Q: Which surface of the target does this minibinder cover?

A: The target is a STAS domain-containing protein from Bacillaceae. Two binder helices, the third and fifth, lie across a patch of its strands, loops and helices, where nonpolar side chains mix with polar and charged ones. Every structure and binding outcome here is computed, and none is measured.

Q: Here is the target sequence: MKQVERVFPLPYYRINKNFHIYAYSKEACDLHGIKEHLLDIFDEESLIKIKETVKPEVHKASLEVHLKPLNKQDSIKTADMYVSWENDLYAEVLLHVKDERLSKVTHTLTQLRSRLNDTNFELLEEKEKLEEAIEQSNRLSAPFIVLSSDTAMIPLFGDITTEKMQAVEDSLLKYSQREEIDRLLFDFTGVGEFNRDGLHVLTDMMKSMFYMGAEIIMIGIQPRQAKQLNDLKLPLEINYMHSLQQAVAKYCAQ

And here is the starting binder: STIYEDLLELLKDDPEGAAVVRRARARARRRGEDEDNQMLWSATFYVGDNQNTDENRERAKAIAAKSPDPDFYIGFVDQYFDYARQ

Structure prediction before any mutation:
């Protein structure tokens, strides 16, 4: 007497050594209808594999099998068959039918995740390249220009920021000392706003140059900028000139 | 009297100096900047460079005293006139 188990989530069978089905789950019946012999479920290629592998002496077996299509237009379904012989008389058989749609969705999700990770990595690389280019631009934004044996000019451009001043500070101090400069002309003509922290870096650099013996001269500074410097109460003498032309005429004529 | 009027009176016999003041005012208007600050700044350079006398120093300081920041501009007049004399 064949009896369907109450609830079993997969196609299940109890068979003998001749592949006669004594019990089956509802899921087995739903898959292929009622069958008396296990071999009637599978295609010809699988039958050879089943007969060679599913024997009492093997005790436990696991093999891939193909189900007969129910009609001409159905695709062949692939399943993993798991067999366990409790004794020489009967075995328990379980089928795990593979869902092609779920496998395809899983593959697509994996590909999308990989592409997103690749895009995030490329974005990080471009960000790093941009940051390096900005830093190099900052290092080039305050050249040291020797005008005579004792006078050099440092033109400044754009806003005075911490990043910009830190990028050039060591270089400018080194050149000032090495060239034995007595007079430094800071050209503010192209300068916009003073960032508070950037201004402190700039003024610390000017103090160092002053203590090394250089006269500090501001060229092209605006009254608002001059007031910001004055409000800092710097312990150094700063002189102002209207233009670079005036400074060159005064200190570099000959 | 305004800072503009006082600076033009200081420079009444110097058309080039008067032009410096007028250009500074026009520039400040175009840029939305404070006219008095720009005129005082430019005029101090001009007078310090071209008419740097003790009389003009005291006149420039009296004009600077009318600014919104008189201590700064008075100090700048003294500092620049001393520097320009060297």
């Amino acid at each position: 007497m064949k009896q369907v188990e109450r609830v079993f989530p997969l196609p299940y069978y109890r068979i003998n050594k001749n592949f006669h089905i004594y019990a089956y789950s509802k899921e087995a019946c739903d898959l292929h209808g009622i069958k008396e012999h296990l071999l009637d479920i599978f295609d010809e290629e699988s039958l050879i594999k089943i007969k060679e592998t599913v024997k009492p002496e093997v005790h436990k077996a696991s093999l891939e099998v193909h189900l007969k299509p129910l009609n001409k237009q159905d695709s062949i379904k692939t399943a993993d068959m798991y067999v366990s012989w409790e004794n020489d008389l009967y075995a328990e058989v379980l089928l795990h039918v593979k869902d092609e749609r779920l496998s395809k969705v899983t593959h697509t999700l994996t590909q999308l995740r990989s592409r997103l990770n690749d895009t995030n990595f490329e974005l990080l690389e471009e960000k790093e390249k941009l940051e390096e280019a900005i830093e190099q631009s900052n290092r080039l934004s305050a050249p040291f220009i020797v005008l005579s044996s004792d006078t050099a000019m440092i033109p400044l451009f754009g806003d005075i920021t911490t990043e910009k001043m830190q990028a050039v500070e060591d270089s400018l101090l080194k050149y000032s000392q090495r060239e034995e400069i007595d007079r430094l002309l800071f050209d503010f003509t192209g300068v916009g706003e003073f960032n508070r922290d950037g201004l402190h870096v700039l003024t610390d650099m000017m103090k160092s140059m002053f203590y090394m013996g250089a006269e500090i001269i501001m060229i092209g500074i605006q009254p608002r900028q001059a007031k910001q410097l004055n409000d800092l109460k710097l312990p150094l003498e700063i002189n102002y000139m209207h233009s670079l032309q005036q400074a060159v005429a005064k200190y570099c004529a000959q | 009297s305004t800072i503009y009027e006082d600076l033009l009176e200081l420079l009444k016999d110097d058309p080039e100096g008067a032009a410096v003041v007028r250009r500074a005012r026009a520039r400040a208007r175009r840029r939305g900047e404070d006219e008095d600050n720009q005129m005082l700044w430019s005029a101090t350079f001009y007078v310090g460079d071209n008419q740097n006398t003790d009389e003009n120093r005291e006149r420039a300081k009296a004009i600077a005293a009318k600014s919104p920041d008189p201590d700064f501009y008075i100090g700048f007049v003294d500092q620049y006139f001393d520097y320009a004399r060297q």

Each trial mutates the baseline, meaning the best binder so far. Tell me plainly, does changing glutamine 38 to arginine along with aspartate 49 to glutamate help or harm binding?

A: It is predicted to harm it greatly. In the binder's third helix, Gln38 hydrogen-bonds to target Gln222 and rests against Pro223, while Asp49 hydrogen-bonds to target Gln246. The variant has no reliable placement on the target. The longer side chains may overshoot their partners, but the two effects cannot be separated.

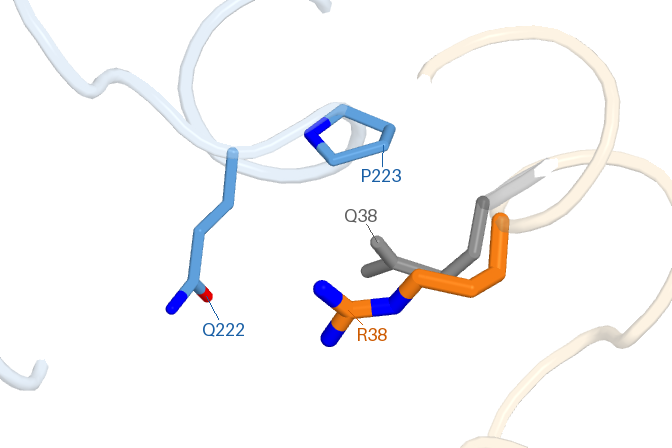
Glutamine 38 to arginine beside target Gln222 and Pro223, with the old side chain gray, the new one orange and target residues blue. The close-ups each come from a single predicted structure, whose polar contacts are dashed; the text follows the consensus of the predictions, so the two can differ.

Q: Would the aspartate 49 to threonine variant bind more weakly than the baseline, or more strongly?

A: Much more weakly, according to the prediction, and its position on the target becomes uncertain. Threonine is uncharged, has less reach and suits helices rather poorly, so it may fail to keep the hydrogen bond to target Gln246.

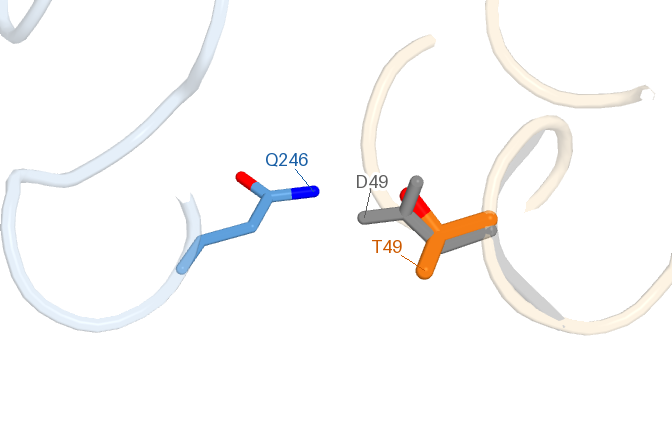
Aspartate 49 to threonine, overlaid on the baseline's pose, near target Gln246.

Q: Could tyrosine 83 to lysine weaken the interaction?

A: Unlikely; predicted binding stays similar. Tyr83, in the binder's fifth helix, lies against target Asn239 and Met241 and hydrogen-bonds to Tyr251. Lysine keeps the Asn239 contact and trades the others for a salt bridge to target Glu215. The exchange appears roughly even, and the baseline keeps tyrosine.

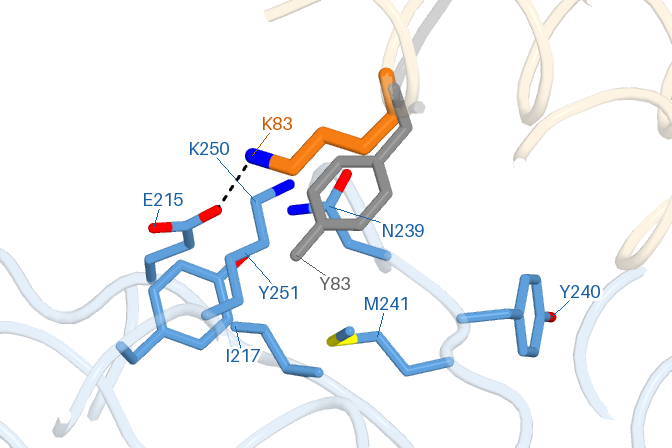
Tyrosine 83 to lysine among target Glu215, Asn239, Met241 and Tyr251.

Q: Tighter or looser binding after phenylalanine 45 to isoleucine?

A: Far looser, as modelled. Binder Phe45 extends from the third helix across target Tyr240, Met241 and His242, where a strand runs into a loop. With isoleucine, no convincing complex emerges. A shorter, branched side chain probably cannot cover that stretch, hydrophobic though it is.

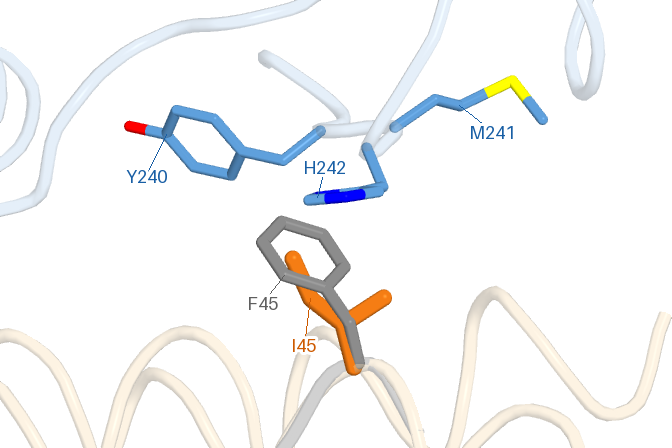
Phenylalanine 45 to isoleucine, overlaid on the baseline's pose, with target Tyr240, Met241 and His242.

Q: Does tryptophan 41 to tyrosine, together with aspartate 49 to threonine, give the target a stronger partner?

A: No, a much weaker one is predicted, with no dependable binding arrangement. Trp41, in the binder's third helix, touches target Ile221, Gln222, Pro223, Ala226 and Tyr240 and hydrogen-bonds to the Ile221 backbone. Tyrosine may fill that space poorly, but Thr49 is already very damaging alone, so tyrosine's share is unknown.

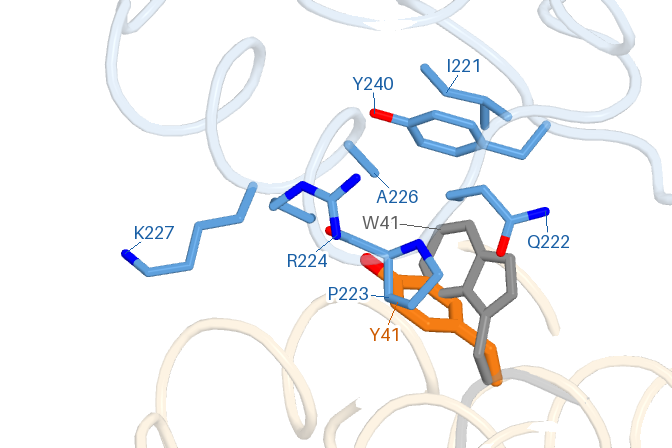
Tryptophan 41 to tyrosine, overlaid on the baseline's pose, near target Ile221, Pro223, Ala226 and Tyr240.

Q: What is the expected outcome of asparagine 37 to aspartate, relative to the baseline?

A: Binding is expected to improve greatly. Asn37, in the binder's third helix, only grazes target Pro223. Aspartate settles against that proline and forms a salt bridge with target Lys227, and binder Tyr73 gains contact with the same lysine. Since the side chain hardly changes size, the negative charge is the likely cause. This variant becomes the baseline.

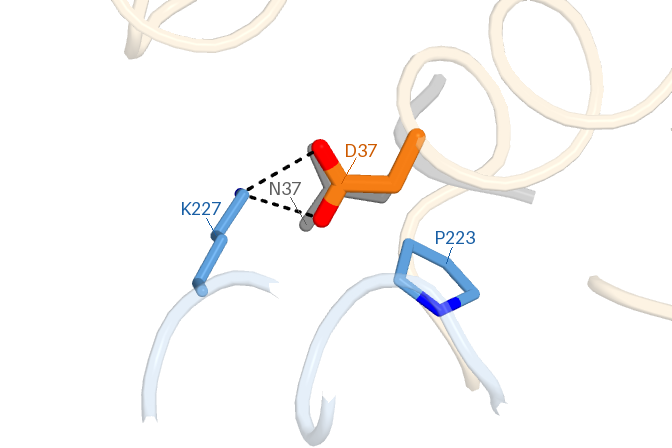
Asparagine 37 to aspartate beside target Pro223 and Lys227.

Q: On this baseline, does phenylalanine 45 to isoleucine help or harm?

A: It harms predicted binding severely. This time the complex can be modelled, and Ile45 touches target His242 but loses the ring's contacts with Tyr240 and Met241. That supports the idea that isoleucine covers too little of the strand.

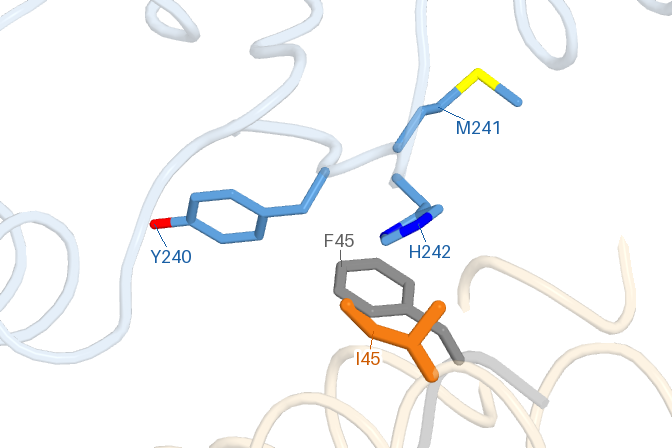
Phenylalanine 45 to isoleucine facing target Tyr240, Met241 and His242.

Q: Would phenylalanine 45 to histidine make binding weaker or stronger?

A: Weaker, the prediction says. Histidine keeps contact with target Met241 and His242 and hydrogen-bonds to the Tyr240 backbone, but no longer packs against Tyr240. Binder Trp41 also loses touch with target Gln222. The new bond apparently does not make up for a smaller, more polar ring here, and Phe45 stays.

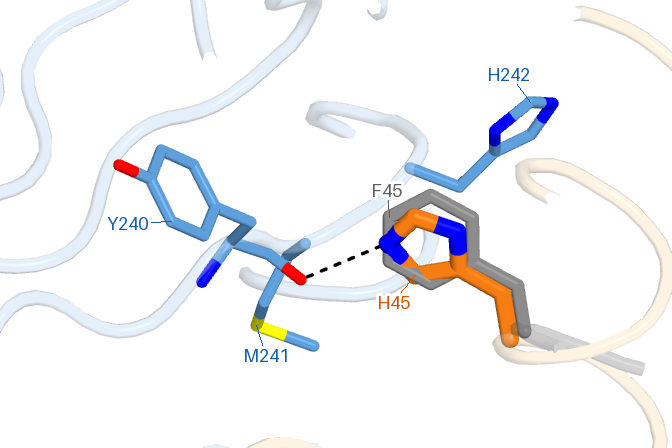
Phenylalanine 45 to histidine with target Tyr240, Met241 and His242.

Q: Could tyrosine 83 to phenylalanine, plus glutamine 86 to arginine, weaken the interaction?

A: Unlikely; the pair is predicted to strengthen it. Phe83 gives up the hydrogen bond to target Tyr251, keeps Asn239 and Met241, and adds nonpolar contact with Ile217. At the binder's tail, Gln86 merely brushes target Lys250, whereas arginine forms salt bridges with target Glu215 and Glu237. Either mutation could supply the gain, and both join the baseline.

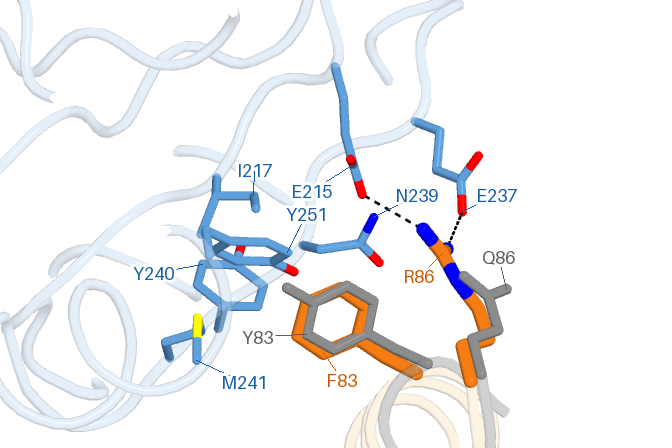
Tyrosine 83 to phenylalanine and glutamine 86 to arginine, near target Glu215, Ile217, Glu237, Asn239 and Met241.

Q: Tighter or looser after aspartate 37 to leucine with phenylalanine 45 to tryptophan?

A: Much looser, as computed. Leucine cannot form the salt bridge to target Lys227 and scarcely reaches Pro223. Binder Tyr73 loses that lysine too, although binder Asp69 gains a salt bridge to it. Trp45 touches the same target residues as phenylalanine. The contacts point toward the loss of Asp37, but the bulkier ring may also carry a cost.

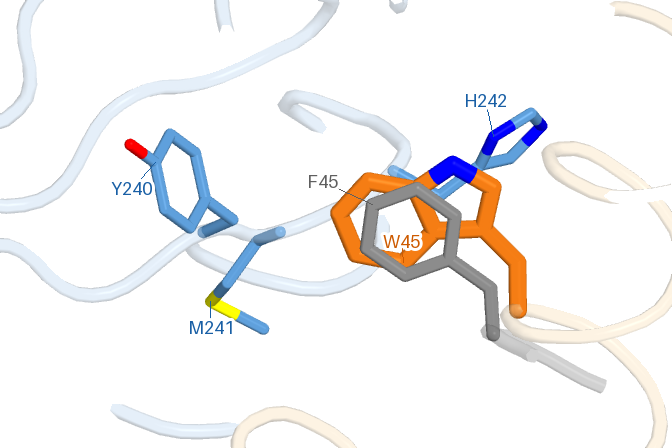
Phenylalanine 45 to tryptophan beside target Tyr240, Met241 and His242.

Q: Does phenylalanine 45 to histidine, combined with tyrosine 80 to glutamine, make a stronger partner?

A: No, a roughly equivalent one is predicted, so the baseline stands. His45 lies against target Tyr240, Met241 and His242, while binder Trp41 again loses target Gln222. In the binder's fifth helix, Tyr80 hydrogen-bonds to target Gln246, and glutamine bonds to the Tyr240 backbone instead. Gln80 may offset histidine's earlier cost, though the baseline has also changed since that trial.

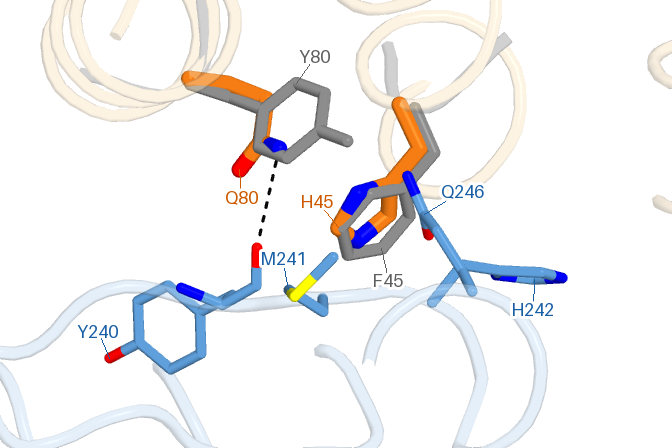
Phenylalanine 45 to histidine and tyrosine 80 to glutamine, with target Tyr240, Met241, His242 and Gln246.

Q: What outcome is expected for alanine 18 to glutamine?

A: Predicted binding is comparable to the baseline's. This position is in the binder's second helix, where neither side chain makes lasting contact with the target. The mutation is not carried forward.

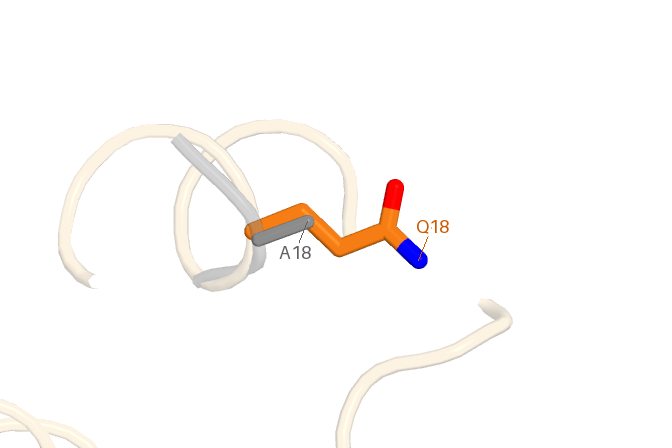
Alanine 18 to glutamine, with no target residue near enough to draw.

Q: Plainly, does tyrosine 80 to proline help or harm?

A: It is predicted to do great harm, and the binder can no longer be placed with confidence. Proline cannot make tyrosine's hydrogen bond to target Gln246, but the Gln80 variant also lacks that bond and holds up. The likelier problem is distortion of the fifth helix, since proline has no backbone amide hydrogen to support it.

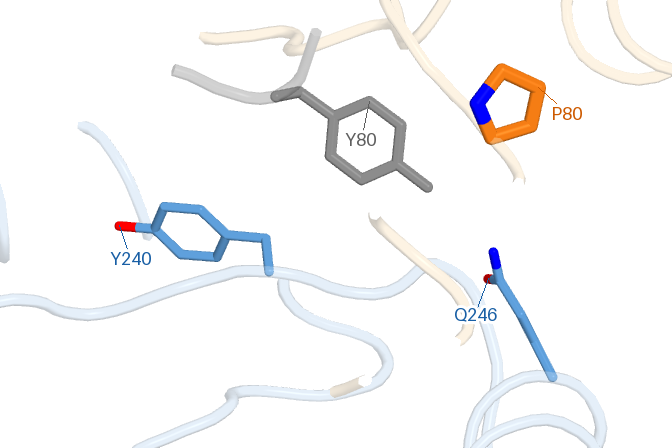
Tyrosine 80 to proline, overlaid on the baseline's pose, near target Tyr240 and Gln246.

Q: Would tryptophan 41 to isoleucine with aspartate 49 to serine bind more weakly or more strongly?

A: Far more weakly, by prediction, with no trustworthy structure for the complex. Isoleucine lacks both tryptophan's broad ring and its hydrogen-bond donor for the target's Ile221 backbone, while serine may fall short of target Gln246. Either could account for the loss.

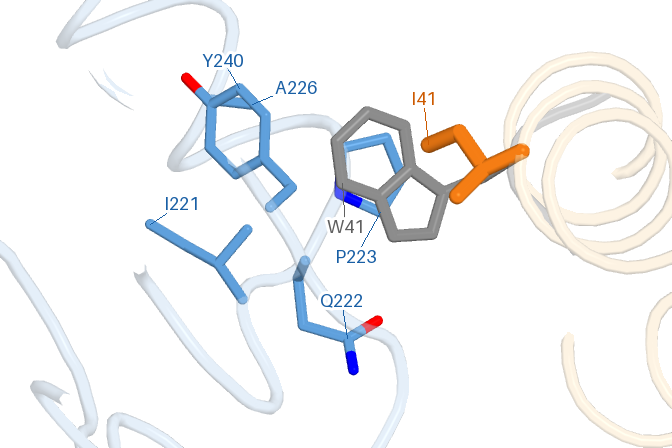
Tryptophan 41 to isoleucine, overlaid on the baseline's pose, among target Ile221, Gln222, Pro223, Ala226 and Tyr240.

Q: Could tryptophan 41 to alanine, alone, weaken the interaction?

A: Yes, it is expected to weaken it sharply, leaving no well-defined way to bind. This trial isolates position 41. A methyl group presumably leaves the space between target Pro223, Ala226 and Tyr240 empty, and it offers the Ile221 backbone no hydrogen bond.

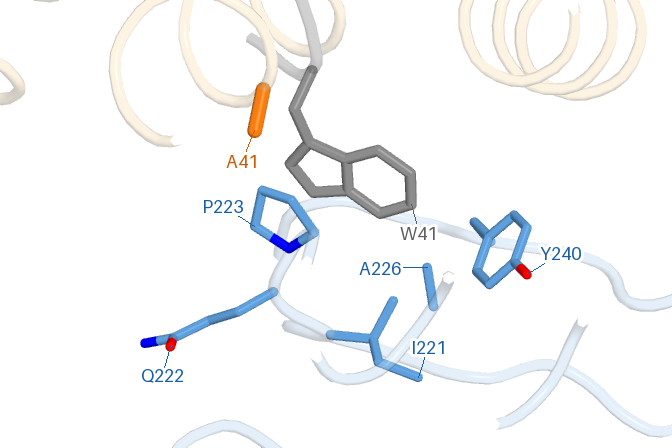
Tryptophan 41 to alanine among target Ile221, Gln222, Pro223, Ala226 and Tyr240.

Q: Tighter or looser after phenylalanine 72 to asparagine?

A: Predicted binding is much looser. Phe72, in the binder's fifth helix, leans on a target helix at Ala226, Lys227 and Asn230. The variant's placement is too uncertain to give new contacts, but a small polar amide seems a poor substitute for a ring against alanine and the carbon chain of lysine.

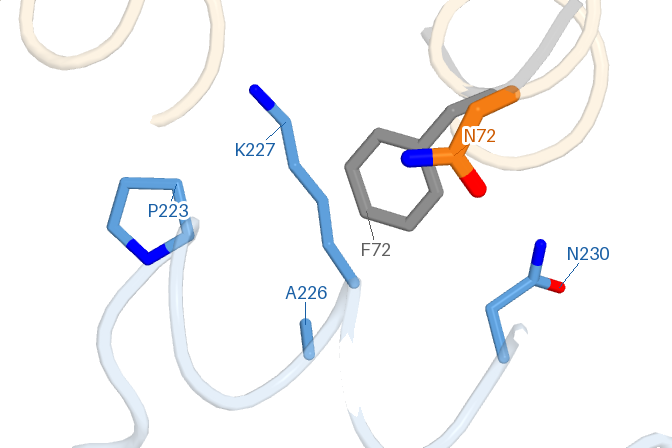
Phenylalanine 72 to asparagine, overlaid on the baseline's pose, beside target Ala226, Lys227 and Asn230.

Q: Does phenylalanine 83 to isoleucine give the target a stronger partner?

A: No, a far weaker one, as modelled. Isoleucine keeps target Asn239 and gains a backbone hydrogen bond to Lys250, but loses Ile217 and Met241. Binder Arg86 also loses its salt bridge to target Glu215. Since lysine is tolerated here in the starting design, the trouble may be isoleucine's short, branched shape more than the missing ring.

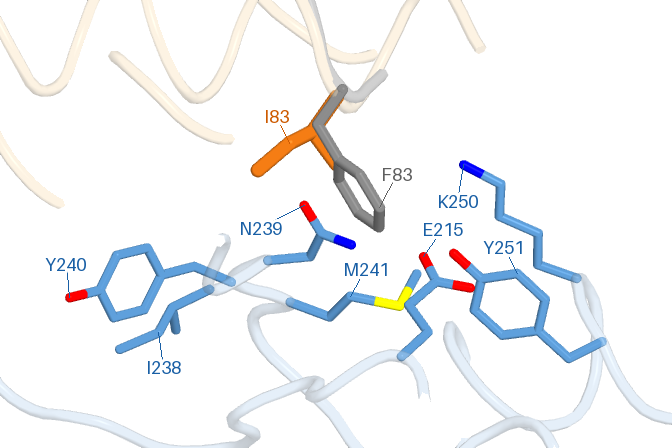
Phenylalanine 83 to isoleucine near target Glu215, Asn239, Met241 and Lys250.

Q: Which design comes out best overall?

A: The one carrying asparagine 37 to aspartate, tyrosine 83 to phenylalanine and glutamine 86 to arginine. It is predicted to bind far better than the start, and its interface is modelled with confidence.

Its sequence is: STIYEDLLELLKDDPEGAAVVRRARARARRRGEDEDDQMLWSATFYVGDNQNTDENRERAKAIAAKSPDPDFYIGFVDQYFDFARR

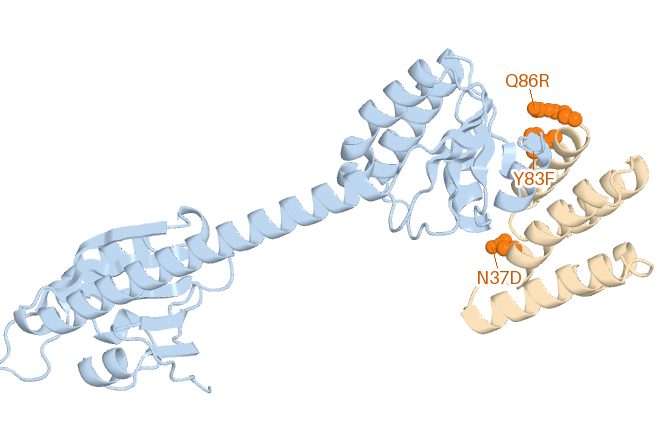
The whole final complex, with the target pale blue, the binder pale orange and side chains that differ from the start as orange spheres.

Q: So what does this target want from a binder?

A: The predictions favor an aromatic core: binder Trp41 against the target's Ile221 loop and the adjoining helix, Phe45 across target Tyr240 to His242, and Phe72 against target Ala226 to Asn230. Nearby, they favor aspartate over threonine at binder position 49, facing target Gln246. Binder Gln38, Phe76 and Gln79 also make contacts, though no trial isolates them.

Around that core, they favor complementary charges, most clearly binder Asp37 opposite target Lys227. Binder Arg86, reaching target Glu215 and Glu237, is favored together with Phe83, which lies against target Ile217 and Met241.

They argue against small side chains at binder positions 41 and 72, isoleucine at 45 or 83, and proline at 80. Hydrophobicity alone does not appear to be enough on this surface, where a side chain also needs the reach and shape to meet its partners.